The starting design is a 91-residue minibinder that lays two helices and their connecting loop against a largely helical target, the polyhydroxyalkanoate synthesis regulator of a Bacteroidales bacterium. All structures and binding changes here are computed predictions, not measurements.

Target: MNIKELVKKTYYMGLGAIASVQDKAEEIANQLIERGELKEKDKPEFIKELVEEGEKLKSNLDEKIQSAVDAAIKKLNIPTKDDIDELNKKIDAILNELNKEQ

Starting binder: SSPRFSGLSRRERRELREDFEAVADVARTAKEALRENKREQLRIVDRKLGDDFSEDSVQEFKDSIADGYDGGEDNLDAYEDELEEIIDALR

The binder's first helix runs along target Ile3, Leu6, Ala68, Leu61 and Leu57. Its loop sets Phe53 against target Leu32 and Leu38, and its second helix meets target Arg35, Ile28 and Met13. Each trial makes replacements in the binder and is compared with the parent, the best design so far.

Problem: Do Ala22 to Leu, Arg47 to Tyr and Glu82 to Pro strengthen binding?

Solution: No, predicted binding weakens, and the variant cannot be placed reliably. Leucine may crowd target Ala72, where Ala22 sits, and proline may disturb the second helix.

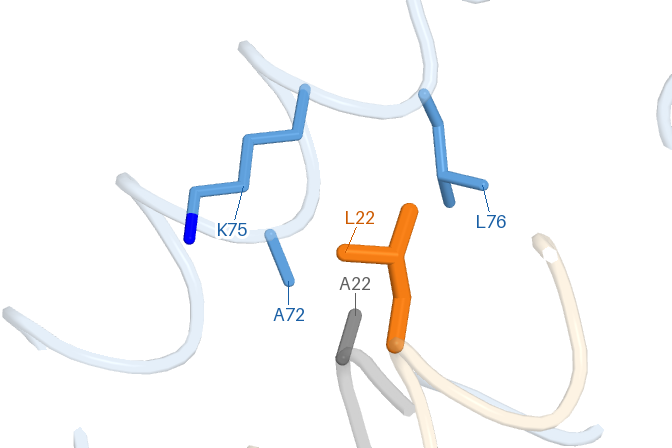
Ala22 to Leu near target Ala72, Lys75 and Leu76, with the old side chain gray, the new orange and target residues blue. The close-ups each come from a single predicted structure, whose polar contacts are dashed; some don't hold up in repeat predictions, and the text doesn't count them.

Problem: Would Glu18 to His, Phe53 to Trp and Tyr79 to Phe compromise the binder's hold?

Solution: Yes, the modelled hold loosens, and the arrangement is uncertain. Phenylalanine lacks the hydroxyl through which Tyr79 bonds to target Thr10 and the Leu6 backbone, while tryptophan may be too bulky beside target Leu32 and Leu38. Neither can be singled out.

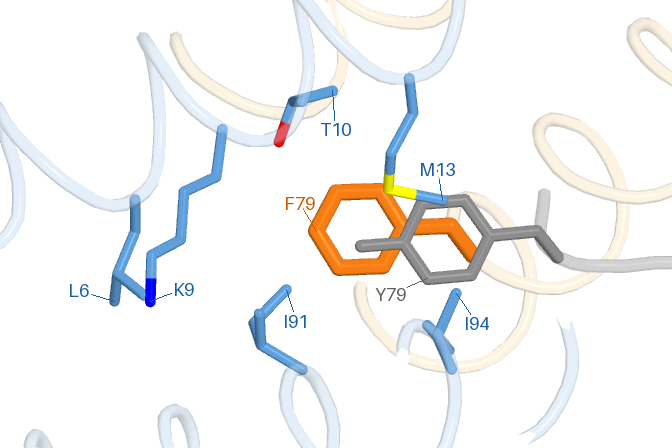
Tyr79 to Phe beside target Leu6, Thr10 and Met13.

Problem: Do Phe5 to Tyr, Glu12 to Gly and Glu18 to Gln make a weaker binder?

Solution: No, predicted binding is about unchanged, though the placement is doubtful. Glycine cannot keep Glu12's salt bridge to target Lys90, so that pairing may be dispensable.

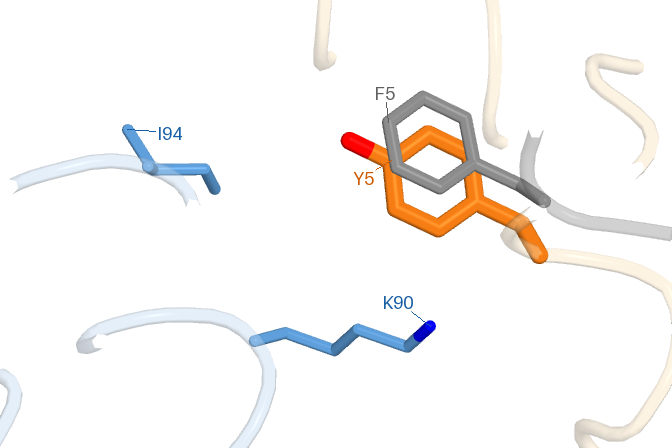
Phe5 to Tyr near target Lys90 and Ile94.

Problem: Do Arg4 to Asn, Thr29 to Leu and Ala33 to Tyr tighten binding?

Solution: No, computed binding roughly matches the parent's. Tyr33 extends alanine's contact with target Lys64 to Leu61 and Ile65, but Leu29 only grazes target Ala68 and Ala22 leaves target Ala72. Gains and losses may cancel.

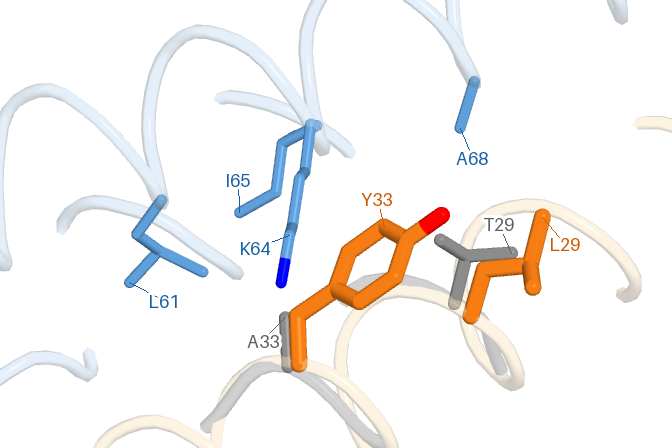
Ala33 to Tyr and Thr29 to Leu along target Leu61, Lys64, Ile65 and Ala68.

Problem: Would Leu16 to Ser, Ala22 to Phe and Leu76 to Lys loosen the hold?

Solution: Yes, a looser hold is predicted, with no dependable geometry. Position 22 again gains bulk facing target Ala72, and lysine brings charge where leucine meets the nonpolar target Met13. Either could be costly.

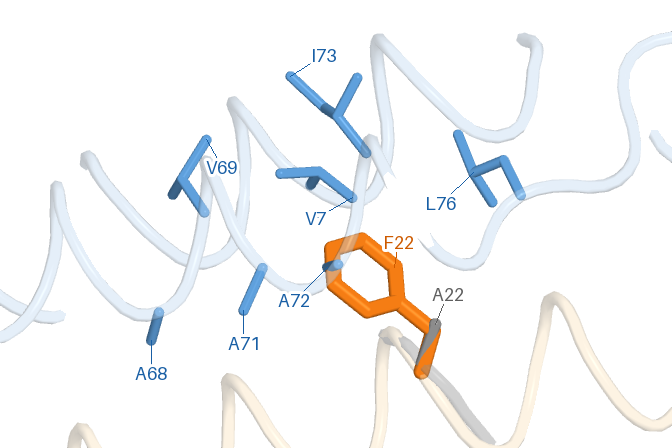
Ala22 to Phe near target Ala68, Ala72 and Leu76, with the variant laid onto the parent's pose.

Problem: Do Leu16 to His and Val26 to Phe weaken the binder?

Solution: Yes, it is predicted to be weaker, and its position is unresolved. Leu16 makes only marginal contact, whereas Val26 nestles among target Thr10, Ala68 and Val69, where a ring may not fit.

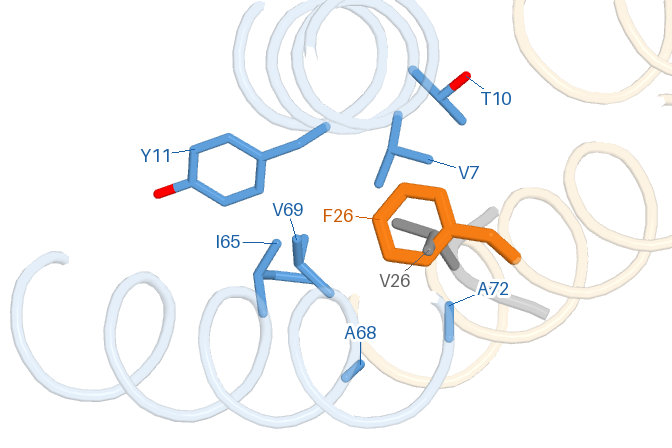
Val26 to Phe among target Thr10, Ala68 and Val69.

Problem: Do Leu34 to Met, Phe61 to Lys and Glu82 to Leu bring stronger binding?

Solution: No, modelled binding weakens, without a trustworthy structure. Phe61 covers target Ile28 and Leu50, a greasy patch that probably accepts charge poorly.

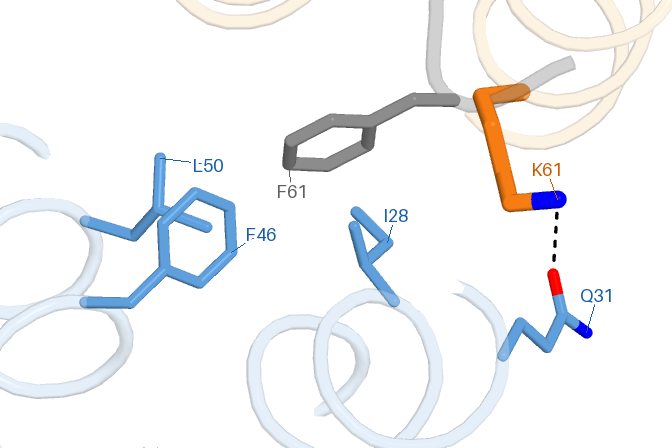
Phe61 to Lys near target Ile28, Phe46 and Leu50.

Problem: Would Ile44 to Val, Phe61 to Ile and Tyr79 to Phe compromise the hold?

Solution: Unlikely; the predicted hold tightens, and this becomes the parent. Val44 stays against target Glu53, which gains a salt bridge from binder Lys48. Ile61 keeps target Ile28 and trades Leu50 for Leu32. Phe79 gives up hydrogen bonds but lies against target Leu6, Thr10, Met13, Ile94 and Leu98. This mostly nonpolar site apparently needs no hydroxyl, which shifts suspicion in the second trial toward the other replacements.

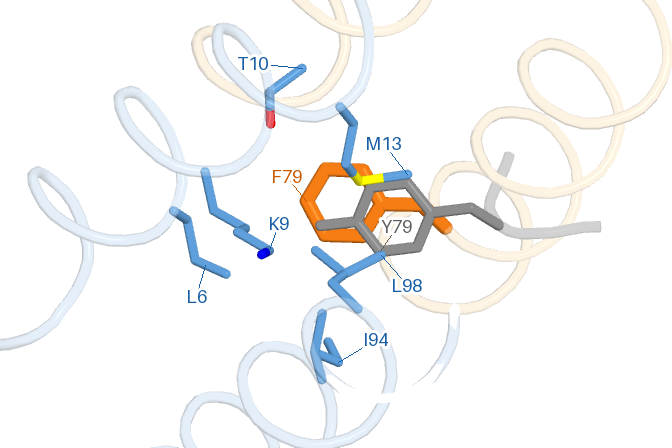
Tyr79 to Phe among target Leu6, Thr10, Met13, Ile94 and Leu98.

Problem: Do Phe53 to Asn and Ser57 to Arg make a weaker binder?

Solution: Yes, much weaker by prediction, with no reliable placement. Asparagine cannot match the ring's coverage of target Leu32, Leu38 and Phe46. Ser57 hydrogen-bonds to target Arg35 and Glu37, and an arginine there may repel Arg35.

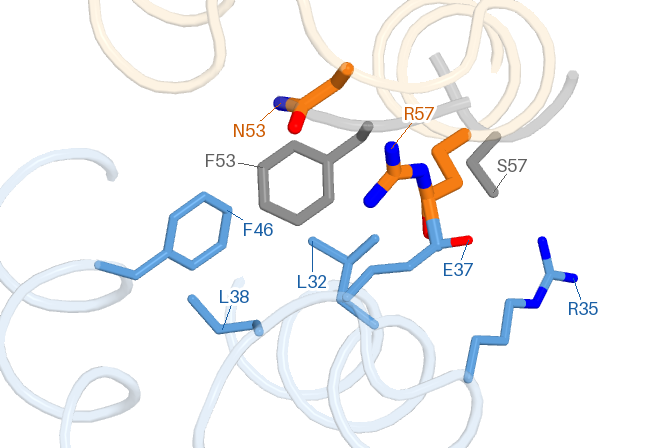
Ser57 to Arg and Phe53 to Asn near target Leu32, Arg35, Glu37 and Phe46.

Problem: Do Val26 to Leu, Asn37 to Gly and Glu82 to Ala improve binding?

Solution: No, predicted binding falls sharply, and the structure is uncertain. Position 26 again grows, glycine cannot supply Asn37's hydrogen bond to the target Leu57 backbone, and alanine cannot keep the salt bridge this parent makes to target Lys90. Any could contribute.

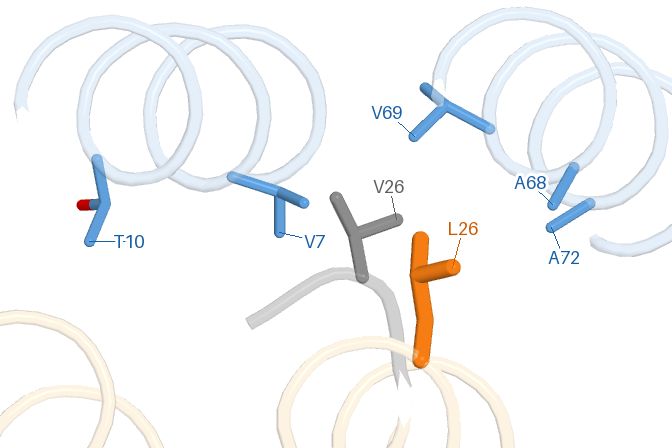
Val26 to Leu among target Thr10, Ala68 and Val69.

Problem: Would Phe20 to Tyr, Gln41 to Gly and Asp52 to Lys undermine the hold?

Solution: Unlikely; the modelled hold tightens greatly, giving a new parent. Tyr20 keeps target Ile3 and Leu6 but leaves Leu87 and Ile91, and Gly41 retreats from target Leu57. Lys52 skims target Glu49, while binder Arg47 gains a salt bridge to target Glu53. Better charge matching along this acidic stretch may help, but the contacts do not explain so large a gain.

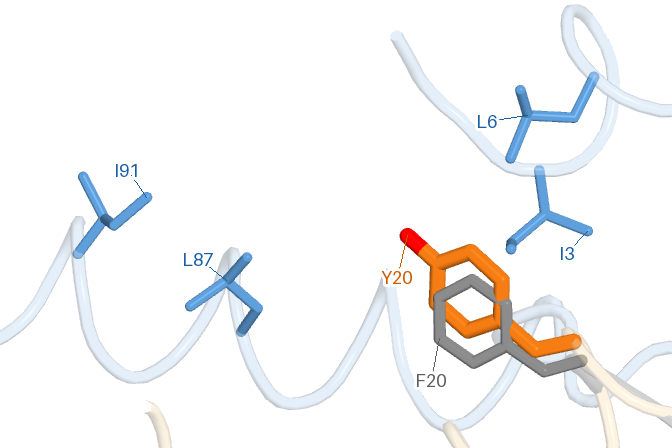
Phe20 to Tyr near target Ile3, Leu6, Leu87 and Ile91.

Problem: Do Asp19 to Ala, Val44 to Ile and Phe79 to Leu weaken binding?

Solution: No, computed binding is essentially unchanged. Hydrogen bonds from binder positions 15, 18 and 19 to target Asn77 disappear, while Ile44 adds target Leu57 and Leu79 keeps target Met13. Nonpolar contact may offset the polar losses.

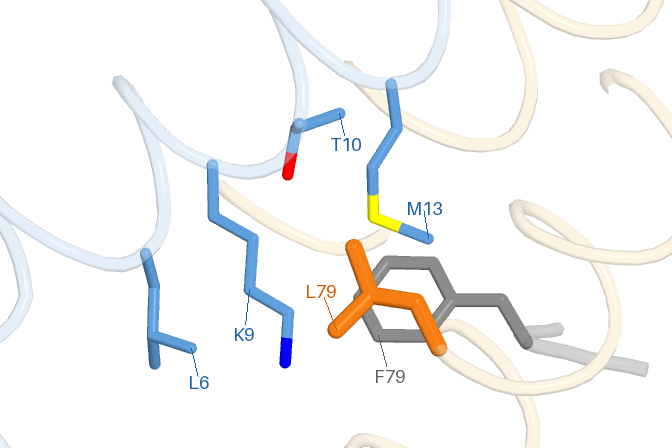
Phe79 to Leu beside target Leu6, Lys9, Thr10 and Met13.

Problem: Do Asp56 to Ser, Glu60 to Leu and Leu76 to Gln strengthen binding?

Solution: No, predicted binding weakens. Ser56 hydrogen-bonds to target Arg35, and Gln76 to target Thr10. These bonds apparently fail to repay the loss of Glu60's salt bridge to target Arg35, Arg47's to target Glu53, and Leu76's contact with target Met13.

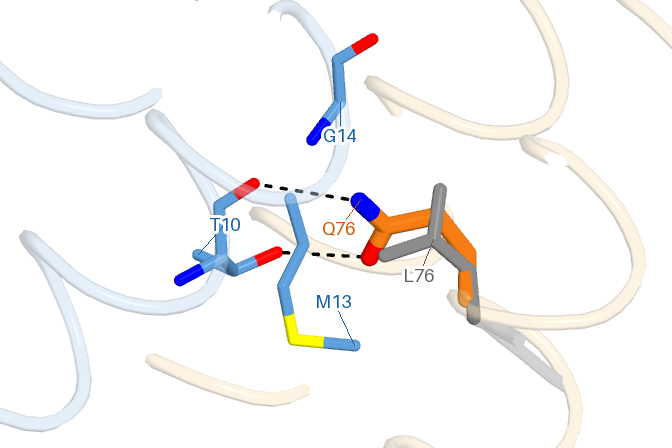
Leu76 to Gln near target Thr10, Met13 and Gly14.

Problem: Would Thr29 to Glu, Asn37 to Trp and Phe53 to Asn compromise the hold?

Solution: Yes, severely, according to a prediction that leaves the placement unsettled. The ring at 53 is gone again, bulky tryptophan is unlikely to mimic Asn37's bond to the target Leu57 backbone, and glutamate brings charge toward target Ala68.

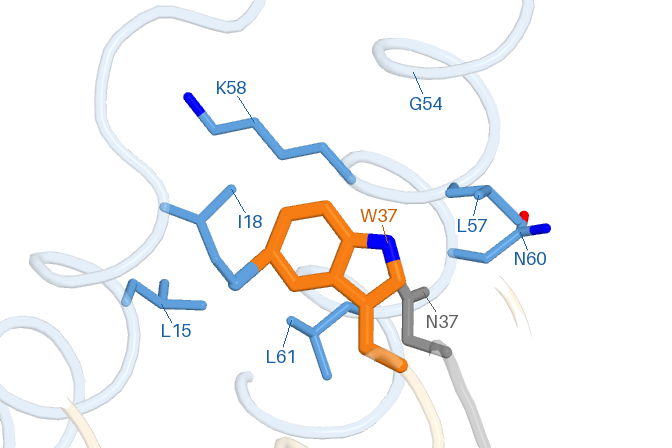
Asn37 to Trp near target Ile18, Leu57 and Leu61.

Problem: Do Leu16 to Met, Asp19 to Glu and Ala30 to Pro make a weaker binder?

Solution: Yes, a weaker one is predicted. Glu19 keeps target Leu76 but loses Ile3 and the bonds to Asn77. Since losing those bonds was tolerated earlier, suspicion also falls on Pro30, which shifts from target Ile65 to Ala68 and may distort the helix.

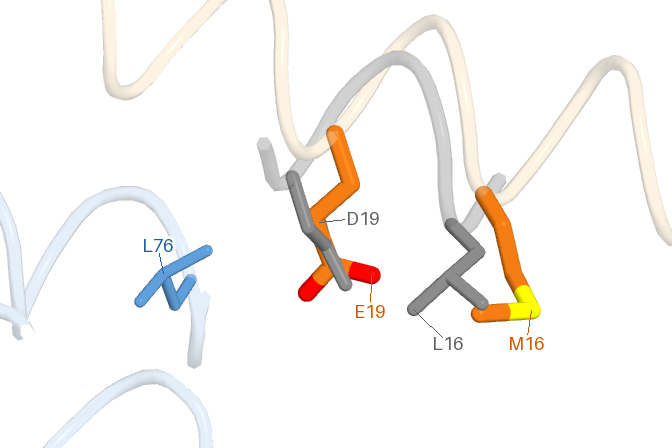
Asp19 to Glu and Leu16 to Met with target Leu76, the old binder laid onto the new pose.

Problem: Do Glu36 to Gln and Glu73 to Ile bring stronger binding?

Solution: Yes, predicted binding strengthens, and this becomes the parent. Gln36 swaps a salt bridge with target Lys64 for a hydrogen bond, and position 73 makes no lasting contact before or after. The contacts leave the gain unexplained.

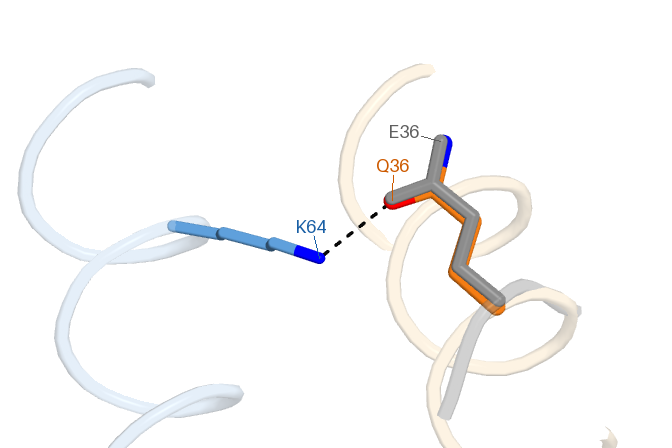
Glu36 to Gln beside target Lys64.

Problem: Would Glu18 to Tyr, Asn37 to Gly and Glu60 to Lys loosen the hold?

Solution: Yes, the modelled hold loosens greatly. Tyr18 loses the hydrogen bond to target Asn77, Gly37 lets go of target Leu57, and Lys60 puts positive charge beside target Arg35, probably turning attraction into repulsion.

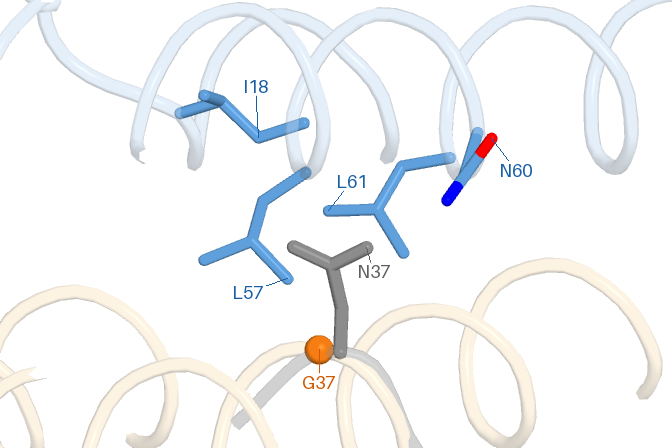
Asn37 to Gly near target Leu57, Asn60 and Leu61.

Problem: Do Tyr20 to Gln and Asn37 to Ile weaken the binder?

Solution: Yes, greatly, by prediction. Gln20 leaves target Leu6 and only brushes Ile3. Ile37 touches target Leu57 and Leu61, but its side chain cannot bond to the backbone. Extra nonpolar contact seems unable to cover these losses.

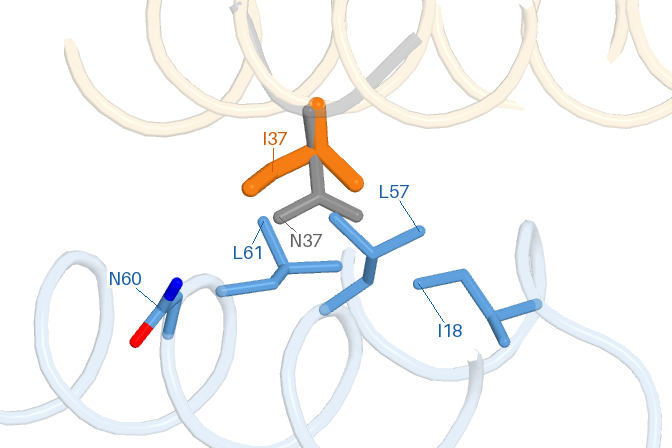
Asn37 to Ile near target Leu57, Asn60 and Leu61.

Problem: Do Leu34 to His, Ser54 to Thr and Glu60 to Asp improve binding?

Solution: No, computed binding weakens sharply. Thr54 keeps its bonds to target Glu37, and Asp60 still pairs with target Arg35. His34 keeps target Leu61 but trades Ala17 for Gly14, so a polar ring in this nonpolar site is a plausible, unproven cause.

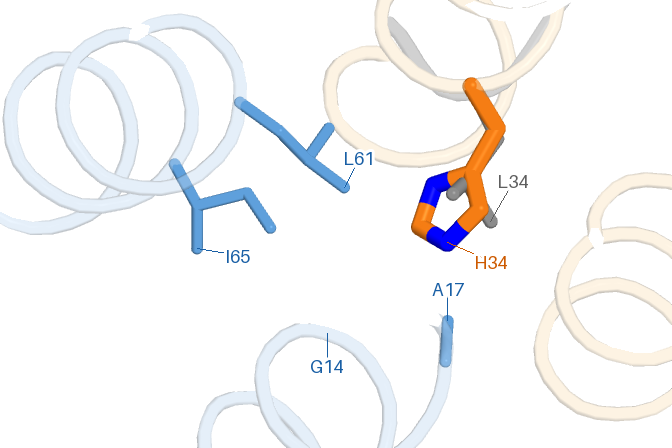
Leu34 to His among target Gly14, Ala17, Leu61 and Ile65.

The best design carries Phe20 to Tyr, Glu36 to Gln, Gln41 to Gly, Ile44 to Val, Asp52 to Lys, Phe61 to Ile, Glu73 to Ile and Tyr79 to Phe. It is predicted to bind far better than the start, with a confidently modelled interface.

Final binder: SSPRFSGLSRRERRELREDYEAVADVARTAKEALRQNKREGLRVVDRKLGDKFSEDSVQEIKDSIADGYDGGIDNLDAFEDELEEIIDALR

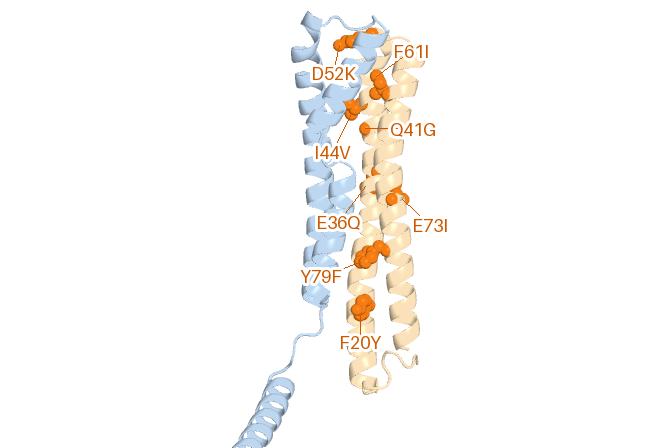
The final complex, with the target pale blue, the binder pale orange and side chains that differ from the start as orange spheres.

What does this target want? Because replacements came in groups, the preferences at individual positions are inferences. The predictions favor aromatic rings at binder position 20, against target Ile3 and Leu6, and at 53, where phenylalanine covers target Leu32, Leu38 and Phe46. They favor nonpolar side chains at 34 for target Leu61, at 61 for target Ile28, and at 76 and 79 for target Met13, with small ones at 22 and 26 facing the target helix around Ala68 and Ala72.

Among polar binder residues, they favor Asn37 for the target Leu57 backbone, serines at 54 and 57 for target Glu37, Glu60 for target Arg35, and positive charge near target Glu49 and Glu53. Every variant replacing Asn37 fares far worse in prediction, whereas the bonds to target Asn77 appear more negotiable. The predictions argue against bulk at 22 and 26, polar groups on the nonpolar patches, positive charge beside target Arg35, and proline within the helices.